# Mutations in a nanobody modeled against a DUF4252 protein

The target was a DUF4252 domain-containing protein from Prevotellaceae, possibly a single domain of it.

Target sequence: MLLLMAVMATATALAQGDLKTGKAFEQYGHAKGCKMVELHDTRLKGYKLKVYKSLTYKKYGENIATLLKEDRKRAKKIREVVENGRIVSGYYMMPAEEKNINRYILFSNTDSNRGAVIYIEGNLSPQDIMSICYSK

Starting nanobody, numbered sequentially along the chain: QVQLQESGGGLVQAGGSLRLSCAASGSTSTIIGMGWYRQAPGKQREFVAISILDQEAYAGSVKGRFTISRDNAKNTVYLQMNSLEPEDTAVYYCNVRGLFGEYWGQGTQVTVSA

Modelled complex:
């Protein structure tokens, strides 16, 4: 069982300190069966991002979902798909801590243990998030 | 689904060069990164290089000798390998990262003889 990790930038943004999902990156970012990517000042599909963090996991999906559910309580729900009482995917806008910088958590599970969670920070609208998530 | 086609491997003498290519097809609009890993006989698969969003990273052992590049119009990633050493002998795997998942190529053999 191999831990594969790509770290493109070294700065850890403190803007995620109030988010429980931020703990998922810290706790599982180097865990076996998980891969973390953290990028700063980058572009995704033409959109400028201040922070992009993603964690893909083959284990710990229930723990990660529990952390997400806590943050979800304070989020604006952009989109959510629920099947059999479980969140299968969800895109959430978190309360801003910096003027003109929006914070988003994107979540997608393939099953109860495997999936991905993504944190995006930047001057992006919910419509921009939907454009990023849907292939056109 | 994303399908990957790797090419460019082969046998080369130490000090030589090879260029690997990996072309992606299918649902390619979800691709955010493309890169390379390698696995030598009896060893674990290890990271080599990645081009992800607008950034690049390299393993320390290949820095300065290997260069990753992308042609986004062709959804193709390249690995230019210069100053090859026998220790670079491995199966090289294309790795493509989507927003929520990843894909692996079948691998291409690179053999560097003394």
């Amino acid at each position: 069982m191999l831990l594969l990790m790509a770290v493109m930038a070294t700065a850890t943004a403190l803007a995620q300190g109030d988010l429980k999902t931020g703990k998922a990156f810290e706790q599982y970012g180097h865990a076996k069966g998980c891969k973390m990517v953290e990028l700063h000042d980058t572009r995704l599909k033409g959109y400028k991002l201040k922070v992009y963090k993603s964690l893909t996991y083959k284990k710990y999906g229930e723990n990660i979902a529990t952390l997400l559910k806590e943050d979800r309580k304070r989020a604006k729900k952009i989109r959510e798909v629920v099947e059999n009482g479980r969140i299968v995917s969800g895109y959430y806008m978190m309360p801003a801590e910096e003027k003109n910088i929006n914070r988003y958590i994107l979540f997608s599970n393939t099953d109860s243990n495997r999936g991905a969670v993504i944190y995006i920070e930047g001057n992006l609208s919910p419509q921009d998030i939907m454009s990023i998530c849907y292939s056109k | 689904q994303v399908q990957l086609q790797e090419s460019g491997g082969g046998l080369v003498q130490a000090g030589g060069s090879l260029r690997l290519s990996c072309a992606a097809s299918g649902s390619t609009s979800t691709i955010i990164g493309m890169g390379w890993y390698r696995q030598a006989p009896g060893k674990q698969r290890e990271f080599v290089a990645i081009s992800i969003l607008d950034q690049e990273a390299y393993a320390g052992s290949v820095k300065g000798r290997f260069t990753i590049s992308r042609d986004n119009a062709k959804n193709t990633v390249y690995l230019q390998m210069n100053s090859l050493e026998p220790e670079d002998t491995a199966v090289y795997y294309c790795n493509v990262r989507g927003l929520f998942g990843e894909y692996w190529g079948q691998g291409t053999q690179v053999t560097v003889s003394a």

All structures were modeled, and every effect on binding is a prediction drawn from them, not a measurement.

(1) The first mutant, I52→L + L53→H + D54→N, altered CDR2 of the starting nanobody, which served as the reference. I52 had contacted target V37 and L39, L53 had nestled among target L39, T42, R43, L44 and Y52, and D54 had hydrogen-bonded to target T42. The mutant was predicted to bind far less avidly than the reference. No reliable complex emerged. A polar histidine may suit the largely hydrophobic site poorly, but the mutations were not separated.

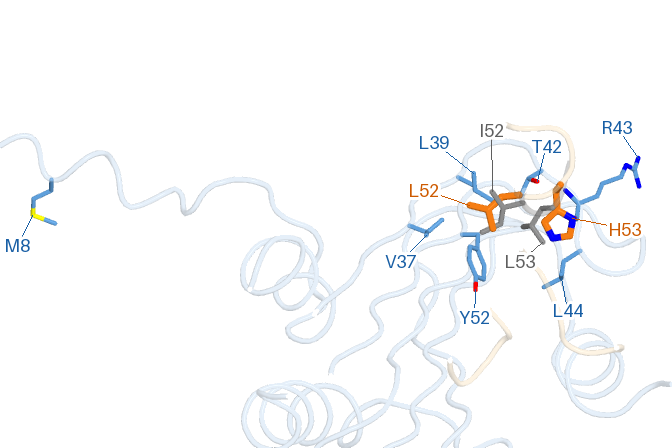
L53→H and I52→L near target V37, L39, T42, L44 and Y52, with old side chains gray, new ones orange and target residues blue. The close-ups each come from a single predicted structure, whose polar contacts are dashed; the text follows the consensus of the predictions, so the two can differ.

(2) D54→Y + Q55→S + R97→T replaced the partner of target T42, a glutamine grazing target residues 39–42, and a CDR3 arginine that contacted target V37 and hydrogen-bonded to target S54. Predicted affinity fell sharply. The binder could not be placed with confidence, possibly because polar contacts were disturbed in both loops.

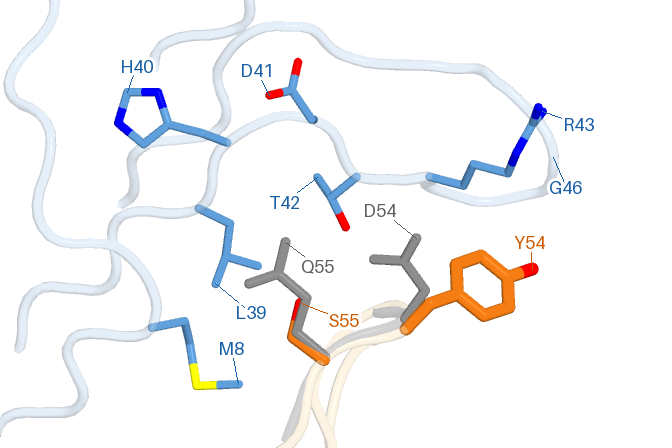
Q55→S and D54→Y, superimposed near target L39, H40, D41, T42 and R43.

(3) D54→A alone removed the carboxylate that bonded to target T42. The mutation strongly disfavored binding in the model. Its binding position was uncertain, suggesting that the aspartate anchored CDR2. Loss of this residue might also have sufficed to explain mutants 1 and 2.

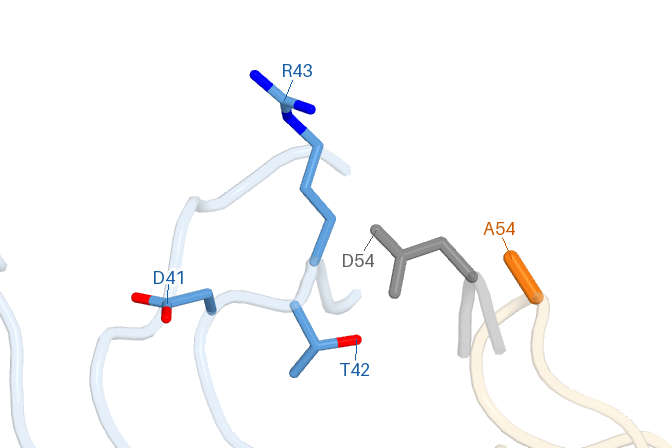
D54→A beside target D41, T42 and R43.

(4) Q55→F + A57→D changed CDR2 residues at the margin: Q55 had brushed target residues 39–42, and A57 had no persistent contact. The mutant was expected to bind much less avidly. It yielded no dependable complex. Added bulk or charge may have disturbed the loop, although the original contacts offered little explanation.

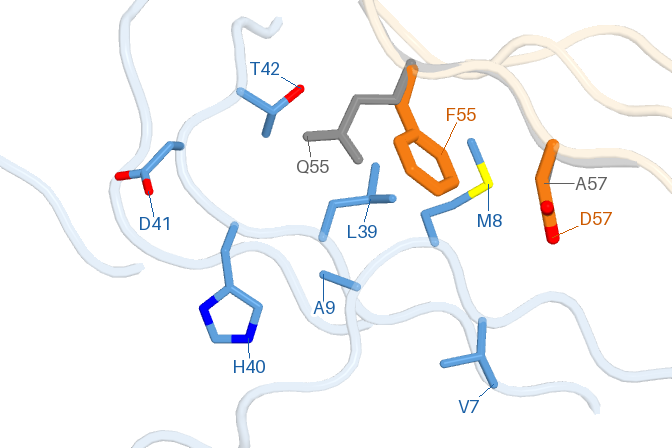
Q55→F and A57→D, superimposed near target L39, H40, D41 and T42.

(5) I52→V shortened the side chain resting on target V37 and L39. Computed affinity decreased. V52 kept both partners, and binder Q55 settled against target L39, so no lost contact accounted for the decline. Valine may simply have covered this hydrophobic strand surface less fully.

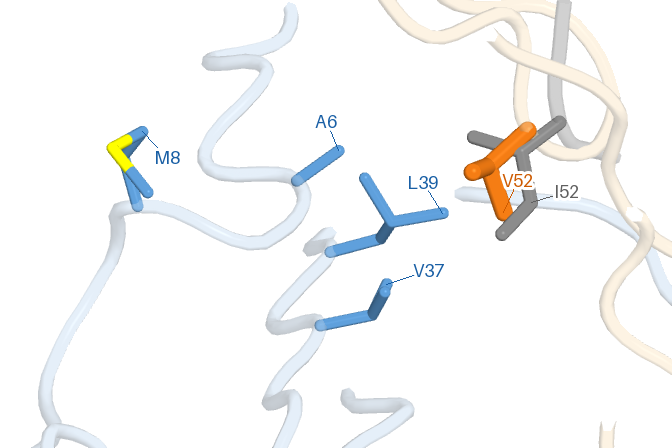
I52→V beside target V37 and L39.

(6) E102→H replaced a CDR3 glutamate that formed a salt bridge with target K35. Its predicted influence on binding was roughly neutral, and the reference was retained. H102 still lay against K35 and hydrogen-bonded to target T56, which may have offset the lost charge pair.

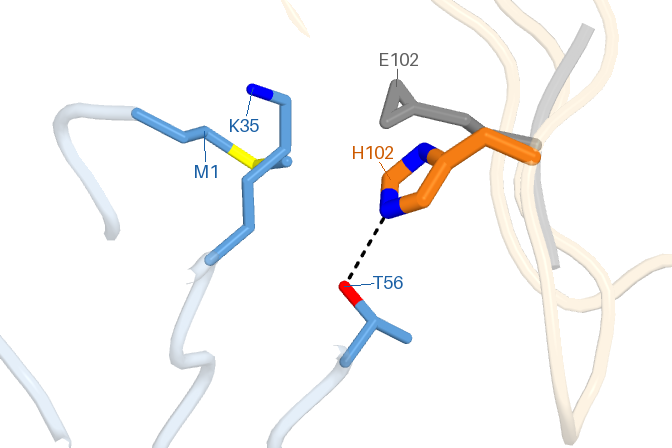
E102→H near target K35 and T56.

(7) L53→F + F100→L exchanged hydrophobic residues between loops. L53 had occupied the site around target L39, L44 and Y52, while F100 in CDR3 had covered target Y91, L106, S108, A116 and I118. The mutant was predicted to bind far less avidly. No convincing arrangement was found. Shape probably mattered as well as hydrophobicity, with phenylalanine crowding one site, leucine underfilling the other, or both.

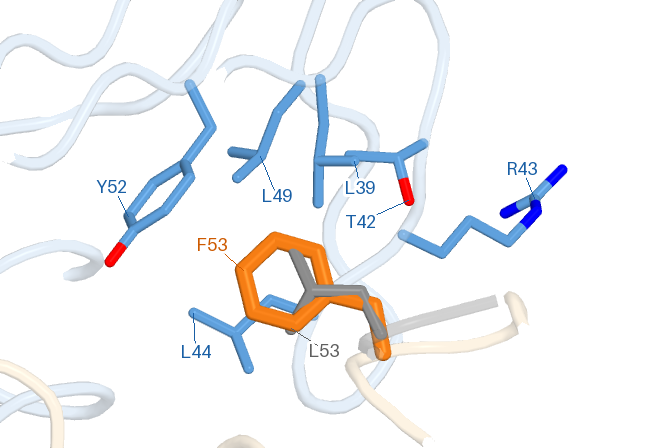
L53→F among target L39, T42, R43, L44, L49 and Y52.

(8) T28→S removed a methyl group from a CDR1 residue with no consistent target contact. Predicted affinity increased, and this mutant became the reference. S28 formed a backbone-to-backbone hydrogen bond with target S135, and binder S27 also bonded to that residue. Binder T30 gained contact with target K45 and a hydrogen bond to the backbone of target I132. The unbranched serine may have let CDR1 settle along the target's C-terminal segment.

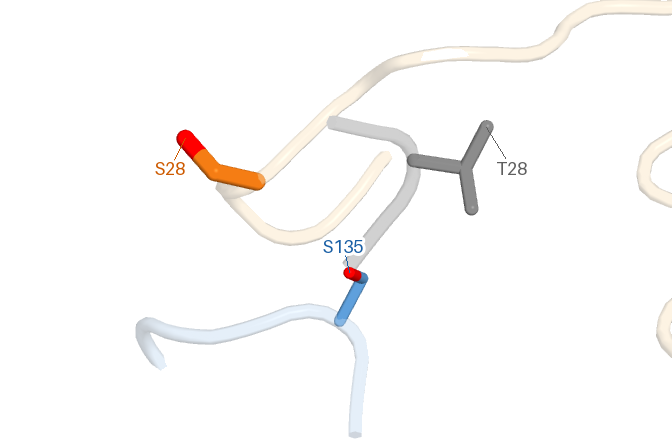
T28→S beside target S135, with the two binders superimposed.

(9) R97→G removed a side chain that, in the new reference, only skimmed target K35 and T56. The mutation disfavored modeled binding. G97 made no lasting contact. So little contact was lost that greater CDR3 flexibility seemed a plausible cause.

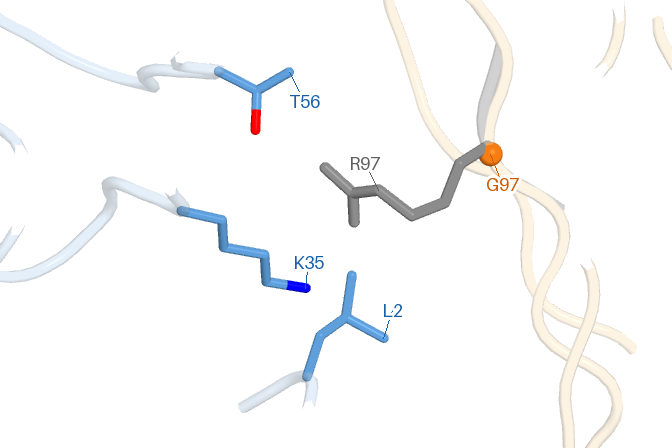
R97→G near target L2, K35 and T56.

(10) Q55→S, now alone, shortened a residue in glancing contact with target M5, V7, L39, H40 and T42. The mutant was expected to bind about as well as the reference and was not adopted. S55 touched only L39, and lightly, suggesting that the glutamine had contributed little.

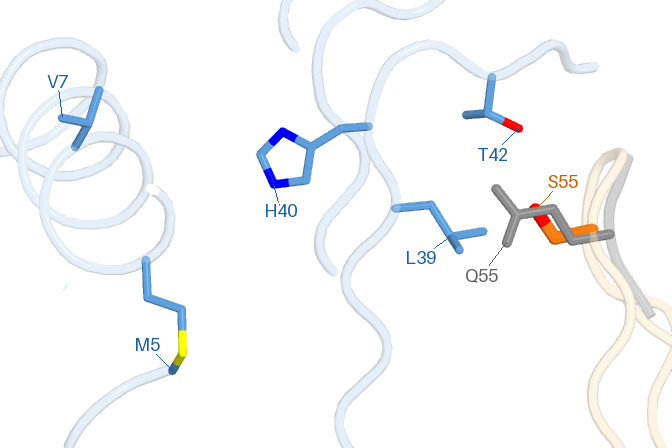
Q55→S near target M5, V7, L39, H40 and T42.

(11) S29→G removed a CDR1 side chain lying loosely against target C133, Y134 and S135. Predicted affinity held, and the reference was unchanged. G29 had no stable contact, and binder S27, S28 and T30 lost backbone hydrogen bonds to target S135 or C133. Binder L99 gained contact with target I132. Either this compensated, or those hydrogen bonds mattered less than mutant 8 had implied.

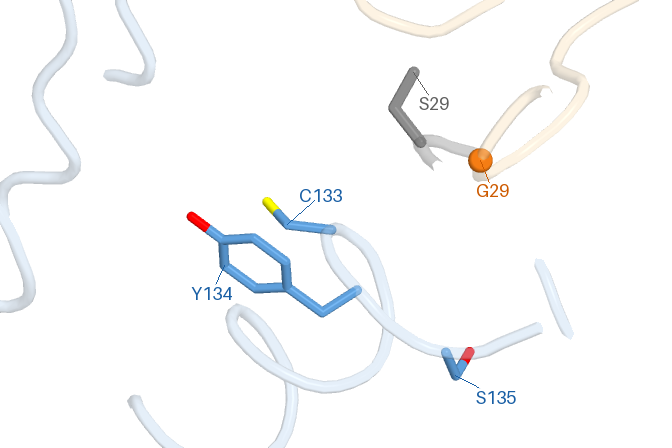
S29→G beside target C133, Y134 and S135.

(12) I52→Y + E56→I + G101→R spanned CDR2 and CDR3. I52 had rested on target V37, E56 had grazed target M5, and G101 had no regular partner. The combination favored binding in the model and became the reference. Binder Y52 lay against target V37, L39 and Y52, hydrogen-bonding to the last. R101 reached target T110, while I56 made no sustained contact. Binder Q55 gained contact with target L39, and binder I32 lost contact with target Y52. An aromatic ring with a hydroxyl plausibly suited this partly polar surface, but its contribution was not isolated.

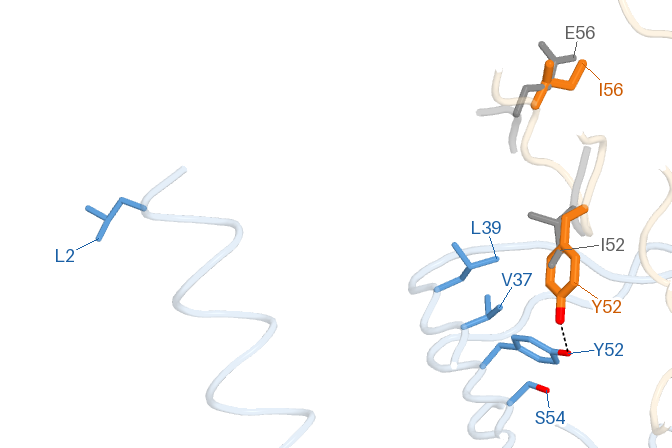
I52→Y and E56→I near target V37, L39, Y52 and S54.

(13) I32→P + Q55→S replaced a CDR1 residue resting on target L44 and the glutamine resting on target L39. The mutant was predicted to bind more avidly and was carried forward as the reference. P32 only brushed target Y52, while S55 kept the L39 contact. Binder S29 gained a backbone hydrogen bond to target S135, and binder E102 packed against target K35. However, binder T30 lost hydrogen bonds to target K45 and Y134, as did binder D54 to target R43. Proline may have stiffened CDR1 favorably, but Q55→S had been neutral only in an earlier background, so credit remained shared.

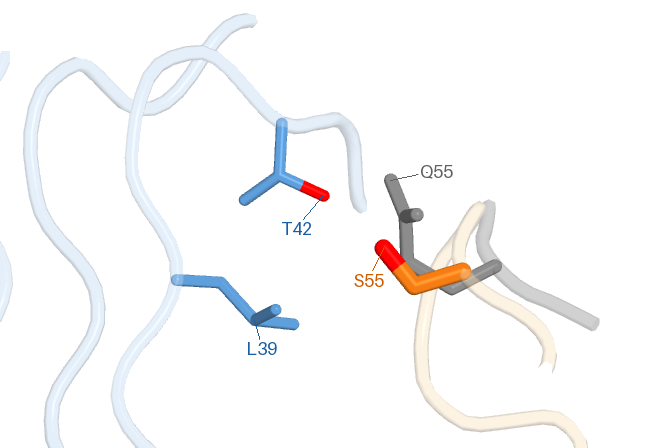
Q55→S beside target L39 and T42.

(14) R97→K + G98→L + R101→G remodeled CDR3. R97 had lain against the like-charged target K35, while neither G98 nor R101 held a steady contact in this reference. Computed affinity decreased. K97 stayed near K35 without packing against it, and L98 and G101 found no partners. Binder E102 lost its packing on K35, and CDR1 lost backbone hydrogen bonds to target C133 and S135. Gains at target R43, L44 and I132 apparently did not compensate. An altered loop conformation was one possible cause.

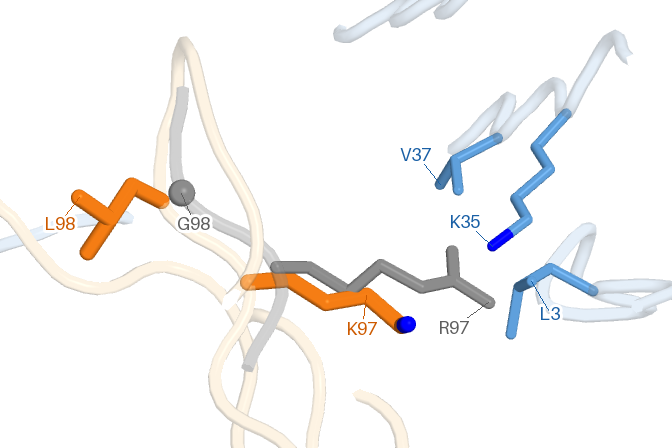
R97→K and G98→L near target L3, K35 and V37.

(15) T30→I + L99→T changed polarity in opposite directions. T30 had contacted target K45 and hydrogen-bonded to the backbone of target I132 and C133, and L99 had packed against target I118 and C133. The pair strongly disfavored predicted binding. I30 contacted target L44, K45 and I132 without those hydrogen bonds, and T99 scarcely reached target A116 and I118. Binder S27 and S29 lost their bonds to target S135, and binder L53 lost contact with target T42. Removing the hydroxyl at 30, the hydrophobic reach at 99, or both may have loosened the interface.

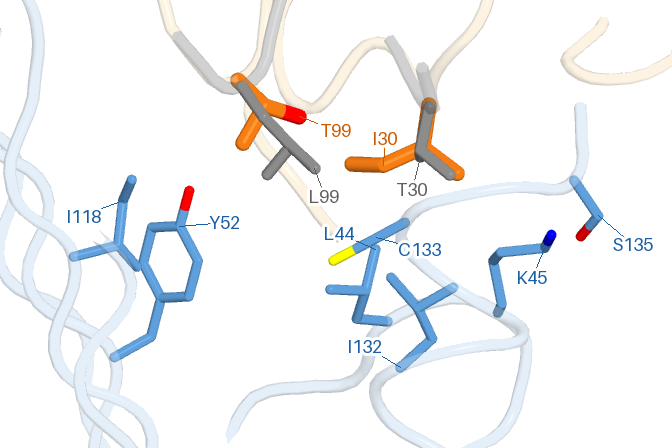
T30→I and L99→T near target L44, K45, I118, I132 and C133.

(16) S28→L + Y52→W + F100→I affected all three CDRs. S28 had bonded to the backbone of target S135, binder Y52 had contacted target V37 and bonded to target Y52, and F100 had covered the patch around target Y91, L106 and I118. The mutant was expected to bind far less avidly. Its placement was unresolved. Added bulk at 28 or 52, or loss of the ring at 100, could each have been responsible.

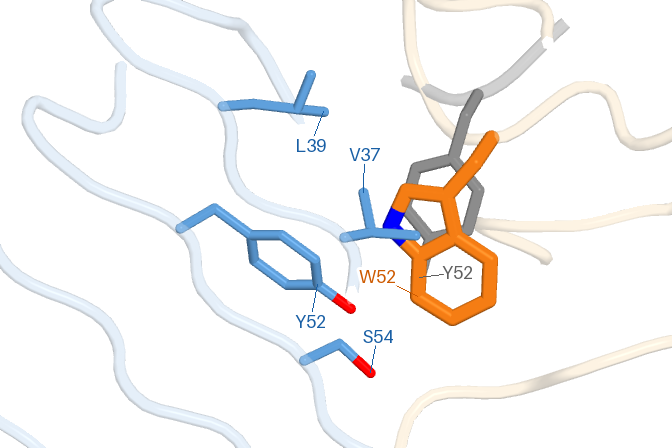
Binder Y52→W near target V37, L39, Y52 and S54.

Mutant 13 was the best design overall, carrying T28→S + I32→P + I52→Y + Q55→S + E56→I + G101→R. Its interface was modeled with confidence, and its predicted binding was far better than that of the starting nanobody.

Final sequence: QVQLQESGGGLVQAGGSLRLSCAASGSSSTIPGMGWYRQAPGKQREFVAISYLDSIAYAGSVKGRFTISRDNAKNTVYLQMNSLEPEDTAVYYCNVRGLFREYWGQGTQVTVSA

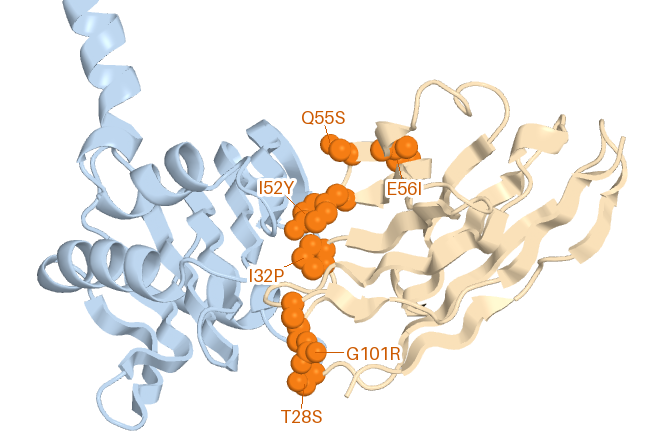
The final complex, with the target pale blue, the binder pale orange and side chains that differ from the start as orange spheres.

The predictions favored a binder that placed closely fitting hydrophobic residues on the target's strands: L53 against target L39, L44 and Y52, L99 against target I118 and the helical C133, and F100 over target Y91, L106, A116 and I118. They also favored D54 bonded to target T42, tyrosine at binder position 52, and small polar residues at 28 and 30 along the target's C-terminal segment. Evidence for positions 30, 53, 99 and 100, and for the tyrosine, came only from combined mutations. Glycine at 29, serine at 55 and histidine at 102 were tolerated. The models argued against removing the side chains of D54 or R97 or shrinking residue 52 and, less directly, against enlarging residues 28, 53 or 55 or replacing L99 or F100 with smaller residues.